Target: fatty acid-binding protein from Parasitiformes.

Target sequence: MAAAFVGKWKLHESENFDEFLKALGVGLAWRKLGQTSKPTVEIKVEGDDWSIKTHTMLKTSELKFTLGKEFDEDRMDGSRVKSKVTLEDGKLVQKQSGDKEVTIVREVKDNALHVVCSIDDVVSTRKYLKE

Starting binder sequence: SSAASARMQREQERFLRRLKKAKSKRERKRLAKKMMRKMANFLSEQTGQVVVLEDDDFDDVPYGKNAAKIFEAQMKAVFQ

Predicted structure:
């Protein structure tokens, strides 16, 4: 289950990500910059310790966490939120607490990494293919 | 190229330092517009896909005292 996530993934499809970012208060200039970049995501797993690195031509960043253990995260609206990631029925579920809850669900099916981002009633789906 | 990307990331770091030191909203806006247009030009060059930021595109970008923190978080997030 966790092993299926391991590897390098390239963004292939994206739906409604602009509206997701807008709902988080991200300005239009930033959203335009984001629309053009095509990230590669590298996932590594050691036991319950995960690393999700995102590479673009503009930025390399890394999210590191231990399953079930809460951590602090800076959210794009400038707030500091508590985040926790669990593995539930083969889905990697990240919940960010704050004035609005954000949920990011990652799942590997048919050799594709599917990422669903939710805030309120706004849902974005992104599909990455294995490199 | 990875060298060009590394150079762009160093420019982003310098920009964030300048943004933290800026004393006015106007100065933060000027710095932010300049940096974001550099990023747009860089993307245009590297992808062949034209990215142009118009003046109105910056109307809803925050330039308050927390601007540097917000920009750093947004740079990480919009590229996921």
């Amino acid at each position: 289950m966790a092993a299926a996530f391991v590897g390098k993934w390239k963004l292939h499809e994206s739906e409604n990500f602009d509206e997701f970012l807008k709902a988080l208060g991200v300005g239009l200039a930033w959203r335009k910059l984001g629309q053009t970049s095509k990230p590669t995501v590298e996932i590594k797993v050691e036991g319950d310790d995960w690393s999700i690195k995102t590479h673009t031509m503009l930025k390399t960043s890394e999210l590191k966490f231990t399953l079930g253990k809460e951590f602090d995260e800076d959210r794009m609206d400038g707030s500091r939120v508590k985040s926790k990631v669990t593995l539930e029925d083969g889905k990697l579920v990240q919940k960010q607490s704050g004035d609005k809850e954000v949920t990011i669900v990652r799942e590997v099916k048919d050799n594709a990494l599917h990422v669903v981002c939710s805030i309120d009633d706004v849902v974005s789906t992104r599909k990455y293919l294995k490199e | 190229s990875s060298a060009a990307s590394a150079r762009m990331q160093r420019e982003q770091e310098r920009f964030l330092r300048r943004l933290k030191k800026a004393k006015s909203k106007r100065e933060r806006k000027r710095l932010a517009k300049k940096m974001m247009r550099k990023m747009a030009n860089f993307l245009s060059e590297q992808t062949g896909q034209v990215v142009v930021l118009e003046d109105d595109d910056f109307d809803d970008v925050p330039y308050g005292k927390n601007a540097a923190k917000i920009f750093e978080a947004q740079m990480k997030a919009v590229f996921q």

All structures and binding outcomes described here are computed predictions, not measurements.

## Variant 1: A73L

A73L ranks better than the starting design and becomes the template, the design on which further replacements are made. In the binder's fourth helix, Leu73 rests against target Asp74, as alanine did. The larger side chain may cover that surface more fully, but it has no new partner and some contacts elsewhere disappear, so the reason for the gain is uncertain.

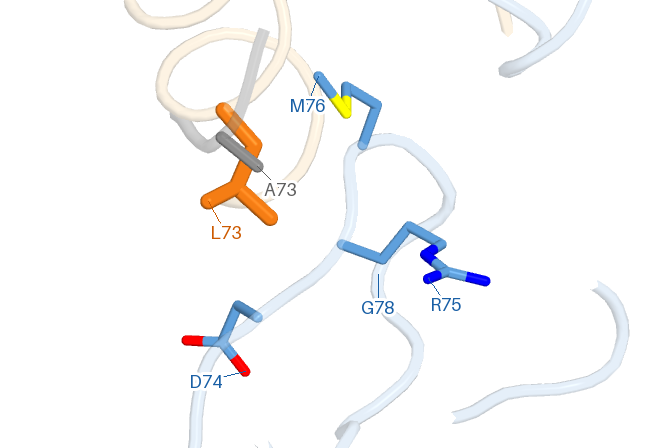
A73L near target Asp74, Arg75, Met76 and Gly78, with the old side chain in gray, the new one in orange and target residues in blue. Here and below, any dashes link polar atoms that lie close in one sampled model; the text goes by what most predictions agree on, which may be fewer bonds.

## Variant 2: V52D

V52D scores about level with the template, which is kept. In a binder loop, Val52 only grazes target Lys32, whereas Asp52 forms a backbone hydrogen bond to it. The new carboxylate makes no salt bridge with the lysine, which may be why the charge brings no advantage.

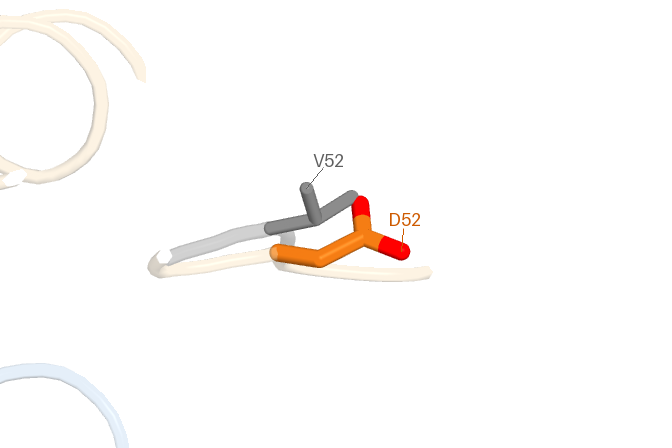
V52D, with no target residue near enough to be drawn.

## Variant 3: L43V + D57R

L43V + D57R is predicted to diminish binding sharply and is not adopted. In the binder's third helix, Asp57 has a salt bridge to target Lys32 and a backbone hydrogen bond to target Ala29. Arginine loses these, plausibly because its positive charge is unwelcome near the lysine. In the second helix, Val43 gives up target Leu33 and meets Thr36 and Met57 instead. Either replacement could account for the drop.

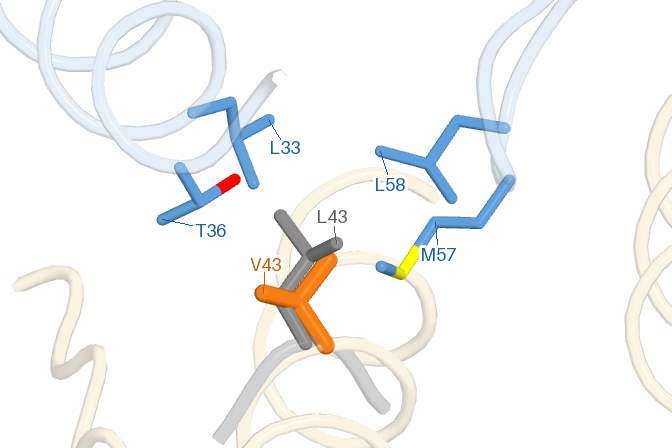
L43V among target Leu33, Thr36, Met57 and Leu58.

## Variant 4: Q74N + A77L

Q74N + A77L scores above the template, and both replacements are carried forward alongside A73L. In the binder's fourth helix, the shorter Asn74 keeps target Trp30 and Met76 but releases Val26 and a hydrogen bond to the Gly25 backbone. Binder Leu77 now spans target Val26 and Met76, where alanine reached only the methionine. Handing Val26 from a polar side chain to a hydrophobic one may be the benefit, though neither replacement is tested alone.

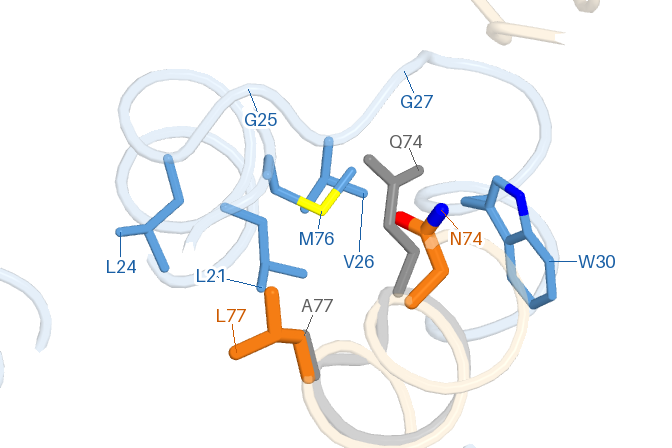
Q74N + A77L beside target residues including Gly25, Val26, Trp30 and Met76.

## Variant 5: Q12K + L43H

With Q12K + L43H the design ranks worse, and the template stands. Lys12, in the binder's first helix, preserves glutamine's hydrogen bond to the backbone of target Leu58. Binder His43 hydrogen-bonds to target Thr36 but abandons Leu33 and Leu58. That lost hydrophobic packing seems the likelier cost, although the two effects cannot be separated.

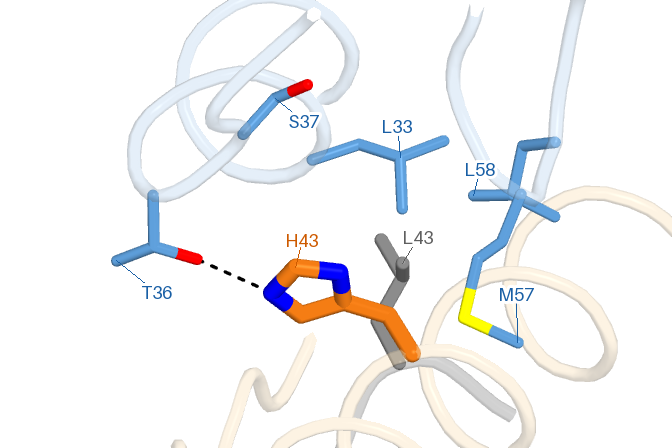
L43H with target Leu33, Thr36, Ser37, Met57 and Leu58.

## Variant 6: A40V

A40V scores below the template and is dropped. Alanine and valine alike only brush target Leu33 from this position in the binder's second helix. However, binder Met36, Leu43 and Leu53 all lose their contact with that leucine, suggesting that the bulkier, branched side chain disturbs the packing around it.

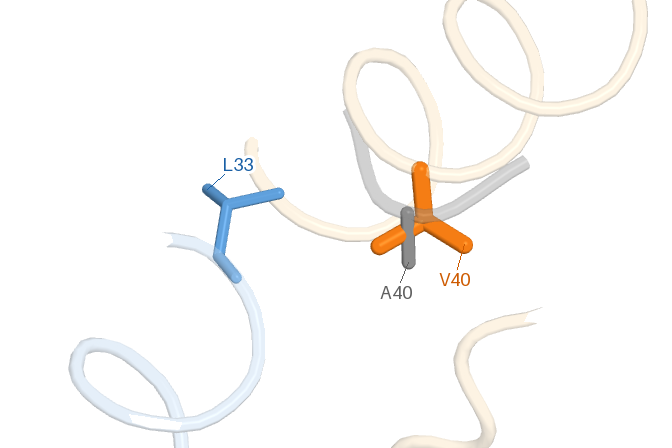
A40V next to target Leu33.

## Variant 7: M39I + L77I

M39I + L77I is predicted to diminish binding, so neither replacement is kept. In the binder's second helix, Ile39 retains target Leu33 and Leu58 but misses Trp30, which methionine reached. Binder Ile77 likewise keeps target Met76 and loses Val26. Isoleucine is hydrophobic but branches close to the backbone, so its shape may be a poorer fit at either site.

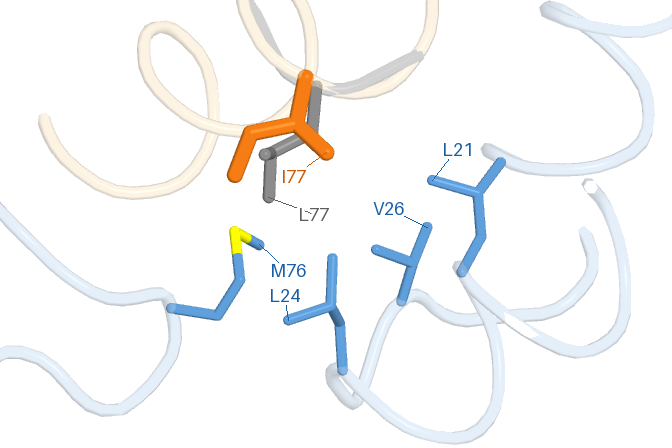
L77I facing target Leu21, Leu24, Val26 and Met76.

## Variant 8: T47I + L73W

T47I + L73W ranks far worse than the template and is set aside. Ile47, in the binder's second helix, settles against target Thr36, which threonine hardly reached. Binder Trp73 keeps leucine's partners, by now target Asp74, Arg75 and Met76, and adds Leu24 and Val26. Yet binder Lys69 loses its salt bridge to target Asp74, and binder Gln49 leaves target Thr36. The added bulk at either position may displace useful neighbours.

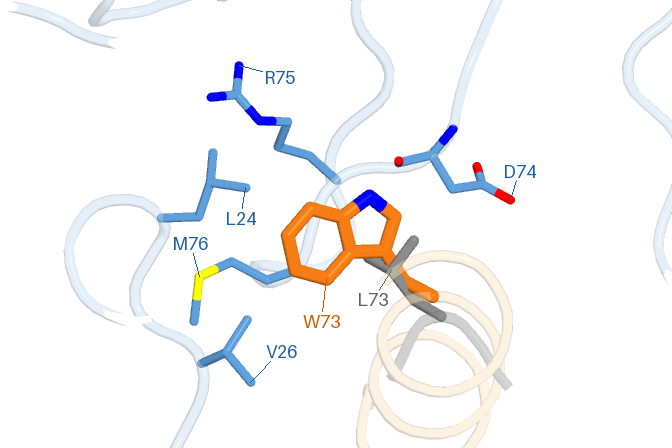
L73W with target Leu24, Val26, Asp74, Arg75 and Met76.

## Variant 9: I70T

I70T leaves predicted binding essentially unchanged, and the template keeps isoleucine. From the binder's fourth helix, Ile70 leans on target Met76, while the smaller, more polar threonine scarcely meets it. That contact appears to matter little, unless small gains along the binder's first helix make up for it.

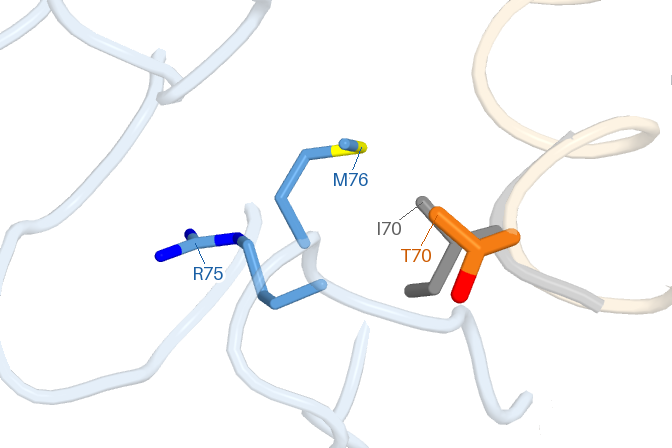
I70T near target Arg75 and Met76.

## Variant 10: L77H

On its own, L77H scores far below the template, so leucine stays. Binder His77 still meets target Met76 but no longer Val26, and binder Leu73 comes away from target Arg75 and Met76. A polar ring probably suits this greasy patch poorly. The result supports the idea that position 77 needs a hydrophobic side chain able to span the patch.

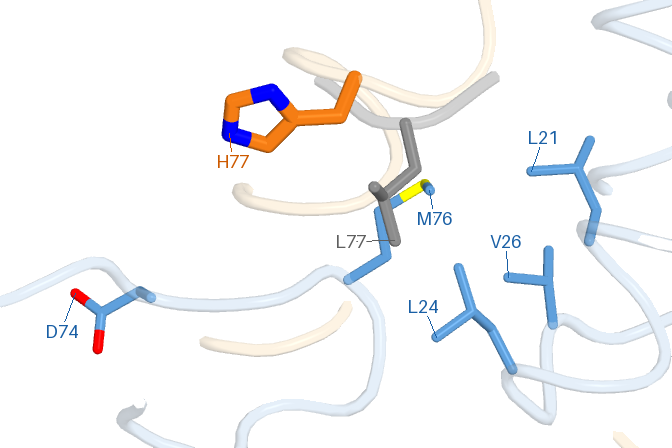
L77H among target Leu21, Leu24, Val26, Asp74 and Met76.

## Variant 11: K69R + L73Y

K69R + L73Y ranks worse and is not carried forward. In the binder's fourth helix, Arg69 preserves the salt bridge to target Asp74 and adds a hydrogen bond to the Gly78 backbone, while binder Tyr73 has the same partners as leucine. These contacts do not explain the decline. The cost may be indirect, since binder Lys76 loses its salt bridge to target Glu73 and binder Leu77 parts from target Met76.

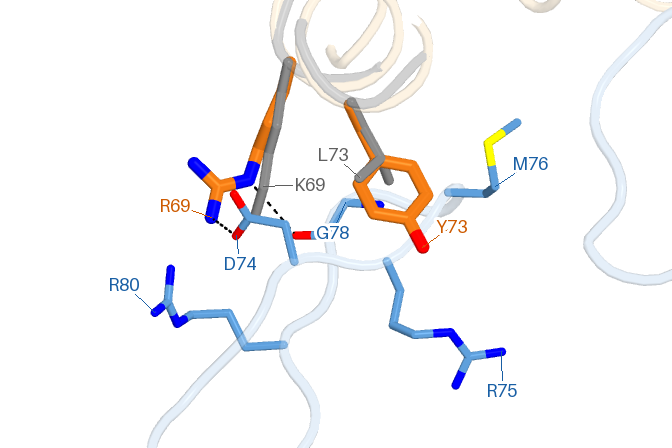
K69R + L73Y beside target Asp74, Arg75, Met76, Gly78 and Arg80.

## Variant 12: F42I + N74I

F42I + N74I is predicted to diminish binding greatly, and the template is retained. Phe42, in the binder's second helix, lies across Met57 and Leu58 of a target loop, whereas isoleucine makes only glancing contact with Met57. Binder Ile74 adds target Val26 to asparagine's partners. Losing the broad aromatic face is a plausible cause, but the replacement at position 74 may also contribute.

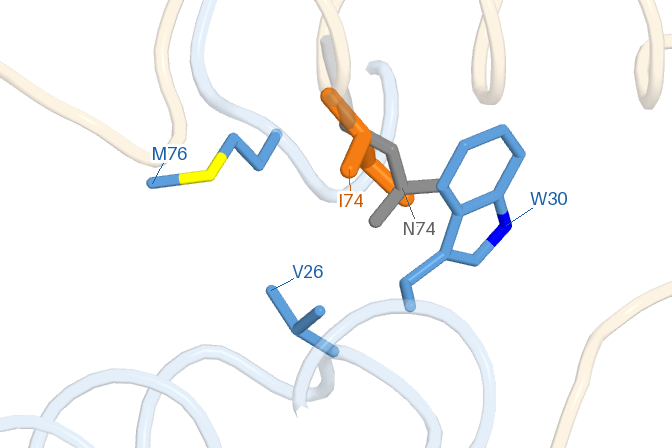
N74I against target Val26, Trp30 and Met76.

## Variant 13: A40E + N74M

The variant carrying A40E + N74M scores far below the template and is discarded. Binder Glu40, like alanine, only skims target Leu33, and binder Met74 reaches target Val26 as well as Trp30 and Met76. The direct contacts offer no clear explanation. Position 40 may tolerate extra size poorly, as A40V suggests, or methionine may crowd the patch that binder Leu77 occupies.

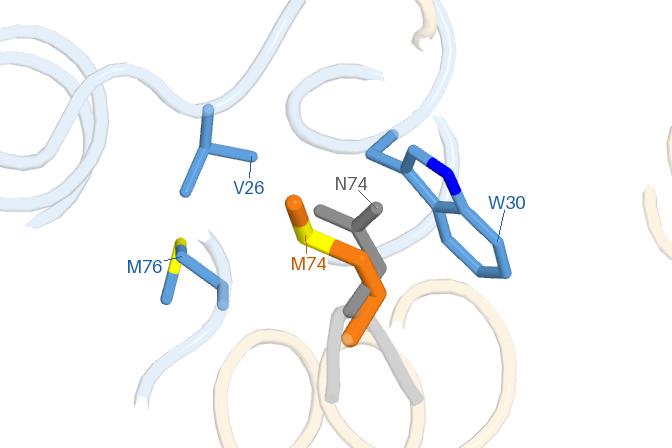
N74M with target Val26, Trp30 and Met76.

## Variant 14: D60G + V78Q

D60G + V78Q ranks far worse, leaving the template in place. Glycine at binder loop position 60 loses aspartate's contact with target Gly27. In the fourth helix, Val78 sits against target Trp30, while Gln78 is found by target Pro39 instead, and binder Leu73 loses target Arg75 and Met76. A polar residue on the hydrophobic face may shift this helix, though a more flexible loop could also be responsible.

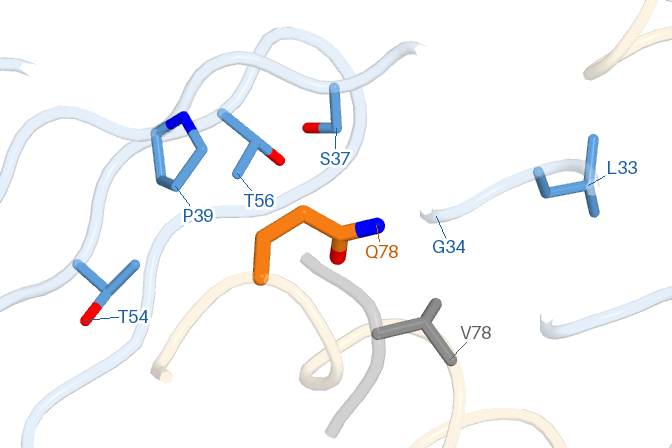
V78Q, with the old binder overlaid on the new pose, near target residues including Leu33, Gly34, Ser37 and Pro39.

## Variant 15: K76R

K76R ranks about the same as the template and is not taken up. In the binder's fourth helix, lysine's salt bridge to target Glu73 gives way to arginine's contact with target Ser61 and a hydrogen bond to the Glu62 backbone. One polar arrangement seems roughly as useful as the other.

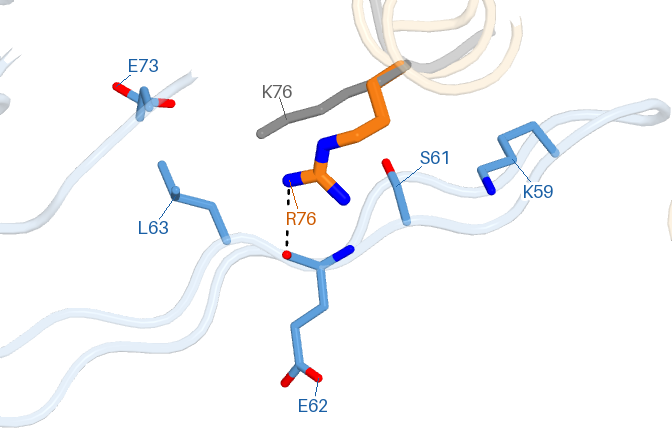
K76R alongside target Lys59, Ser61, Glu62, Leu63 and Glu73.

## Variant 16: F71Y + F79R

Together, F71Y + F79R are predicted to diminish binding severely, and neither is kept. Tyr71, in the binder's fourth helix, stays against target Trp30. Near the binder's C-terminus, Phe79 nestles among target Leu33, Gly34, Thr56, Leu58 and Lys59, and arginine trades all of this for a salt bridge to target Glu73. The ion pair probably cannot repay the lost ring packing, although an effect of tyrosine is not excluded.

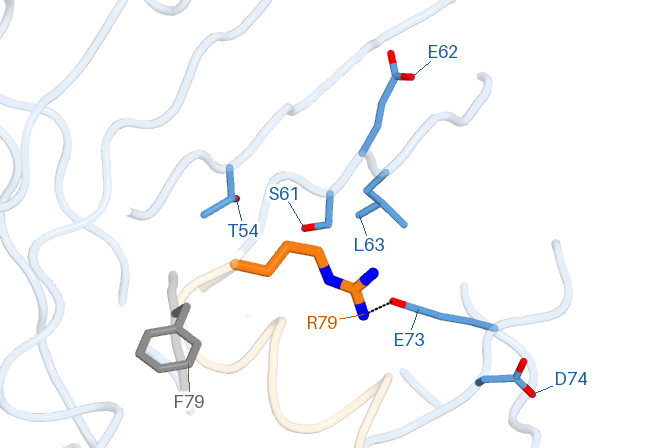
F79R, with the old binder overlaid on the new pose, near target residues including Thr54, Ser61 and Glu73.

## Variant 17: D60E + I70S

D60E + I70S makes no appreciable difference to the ranking, so the template is unchanged. Binder Glu60 keeps aspartate's charge and its contact with target Gly27. Binder Ser70 loses target Met76 and finds no lasting partner, which, like I70T, suggests that position 70 contributes little.

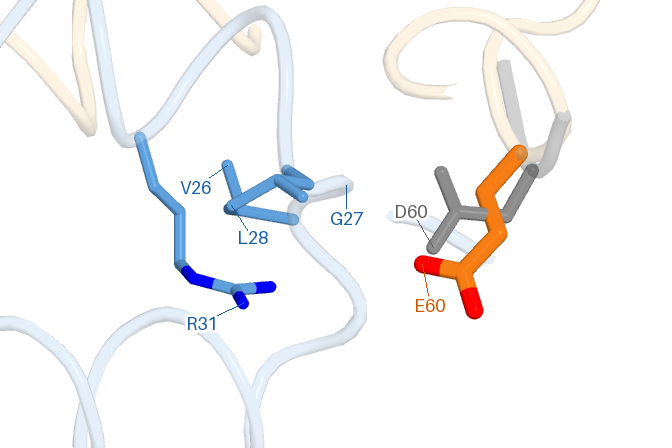
D60E near target Val26, Gly27, Leu28 and Arg31.

## Variant 18: Q12L

Q12L scores on a par with the template and is not retained. Binder Gln12 hydrogen-bonds to the backbone of target Leu58, which a leucine side chain cannot do. Binder Gln9 gains a hydrogen bond to the backbone of target Met57 and a contact with Leu58, perhaps compensating.

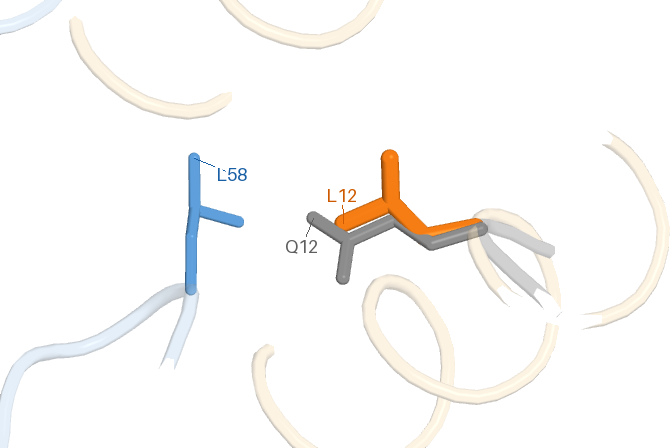
Q12L beside target Leu58.

## The final design and what the target favors

The best design overall is variant 4, which carries A73L + Q74N + A77L. It ranks far better than the starting design, and its interface is predicted with confidence.

Final binder sequence: SSAASARMQREQERFLRRLKKAKSKRERKRLAKKMMRKMANFLSEQTGQVVVLEDDDFDDVPYGKNAAKIFELNMKLVFQ

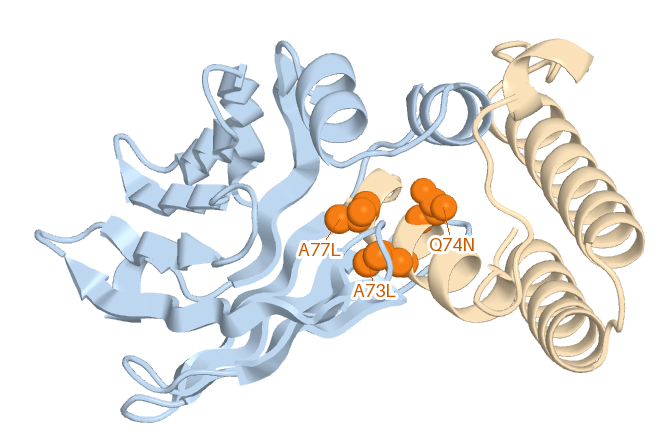
The whole final complex, with the target in pale blue, the binder in pale orange and the side chains of A73L + Q74N + A77L as orange spheres.

The predictions favor a closely fitted hydrophobic face on the binder's fourth helix: leucine at 73 against target Asp74 to Met76, and leucine at 77 spanning target Val26 and Met76, accompanied by a compact asparagine at 74. Histidine at 77 is strongly disfavored. Aromatic rings at 73, isoleucine at 77 and isoleucine or methionine at 74 all appear in poorer variants, though always with a second replacement.

The other main surface comprises target Trp30, Leu33, Met57 and Leu58. Here the predictions favor keeping the binder's long, flexible Met39, aromatic Phe42 and Phe79, and aliphatic Leu43 and Val78, with acidic Asp57 facing target Lys32. This evidence also comes from paired replacements. Binder position 40 appears best kept small, while positions 12, 52, 70 and 76 tolerate some change and position 60 accepts either acidic residue.

Overall, the predictions argue against putting polar or charged side chains into the hydrophobic contacts, reversing the charge at binder position 57, or adding bulk merely to touch more of the target.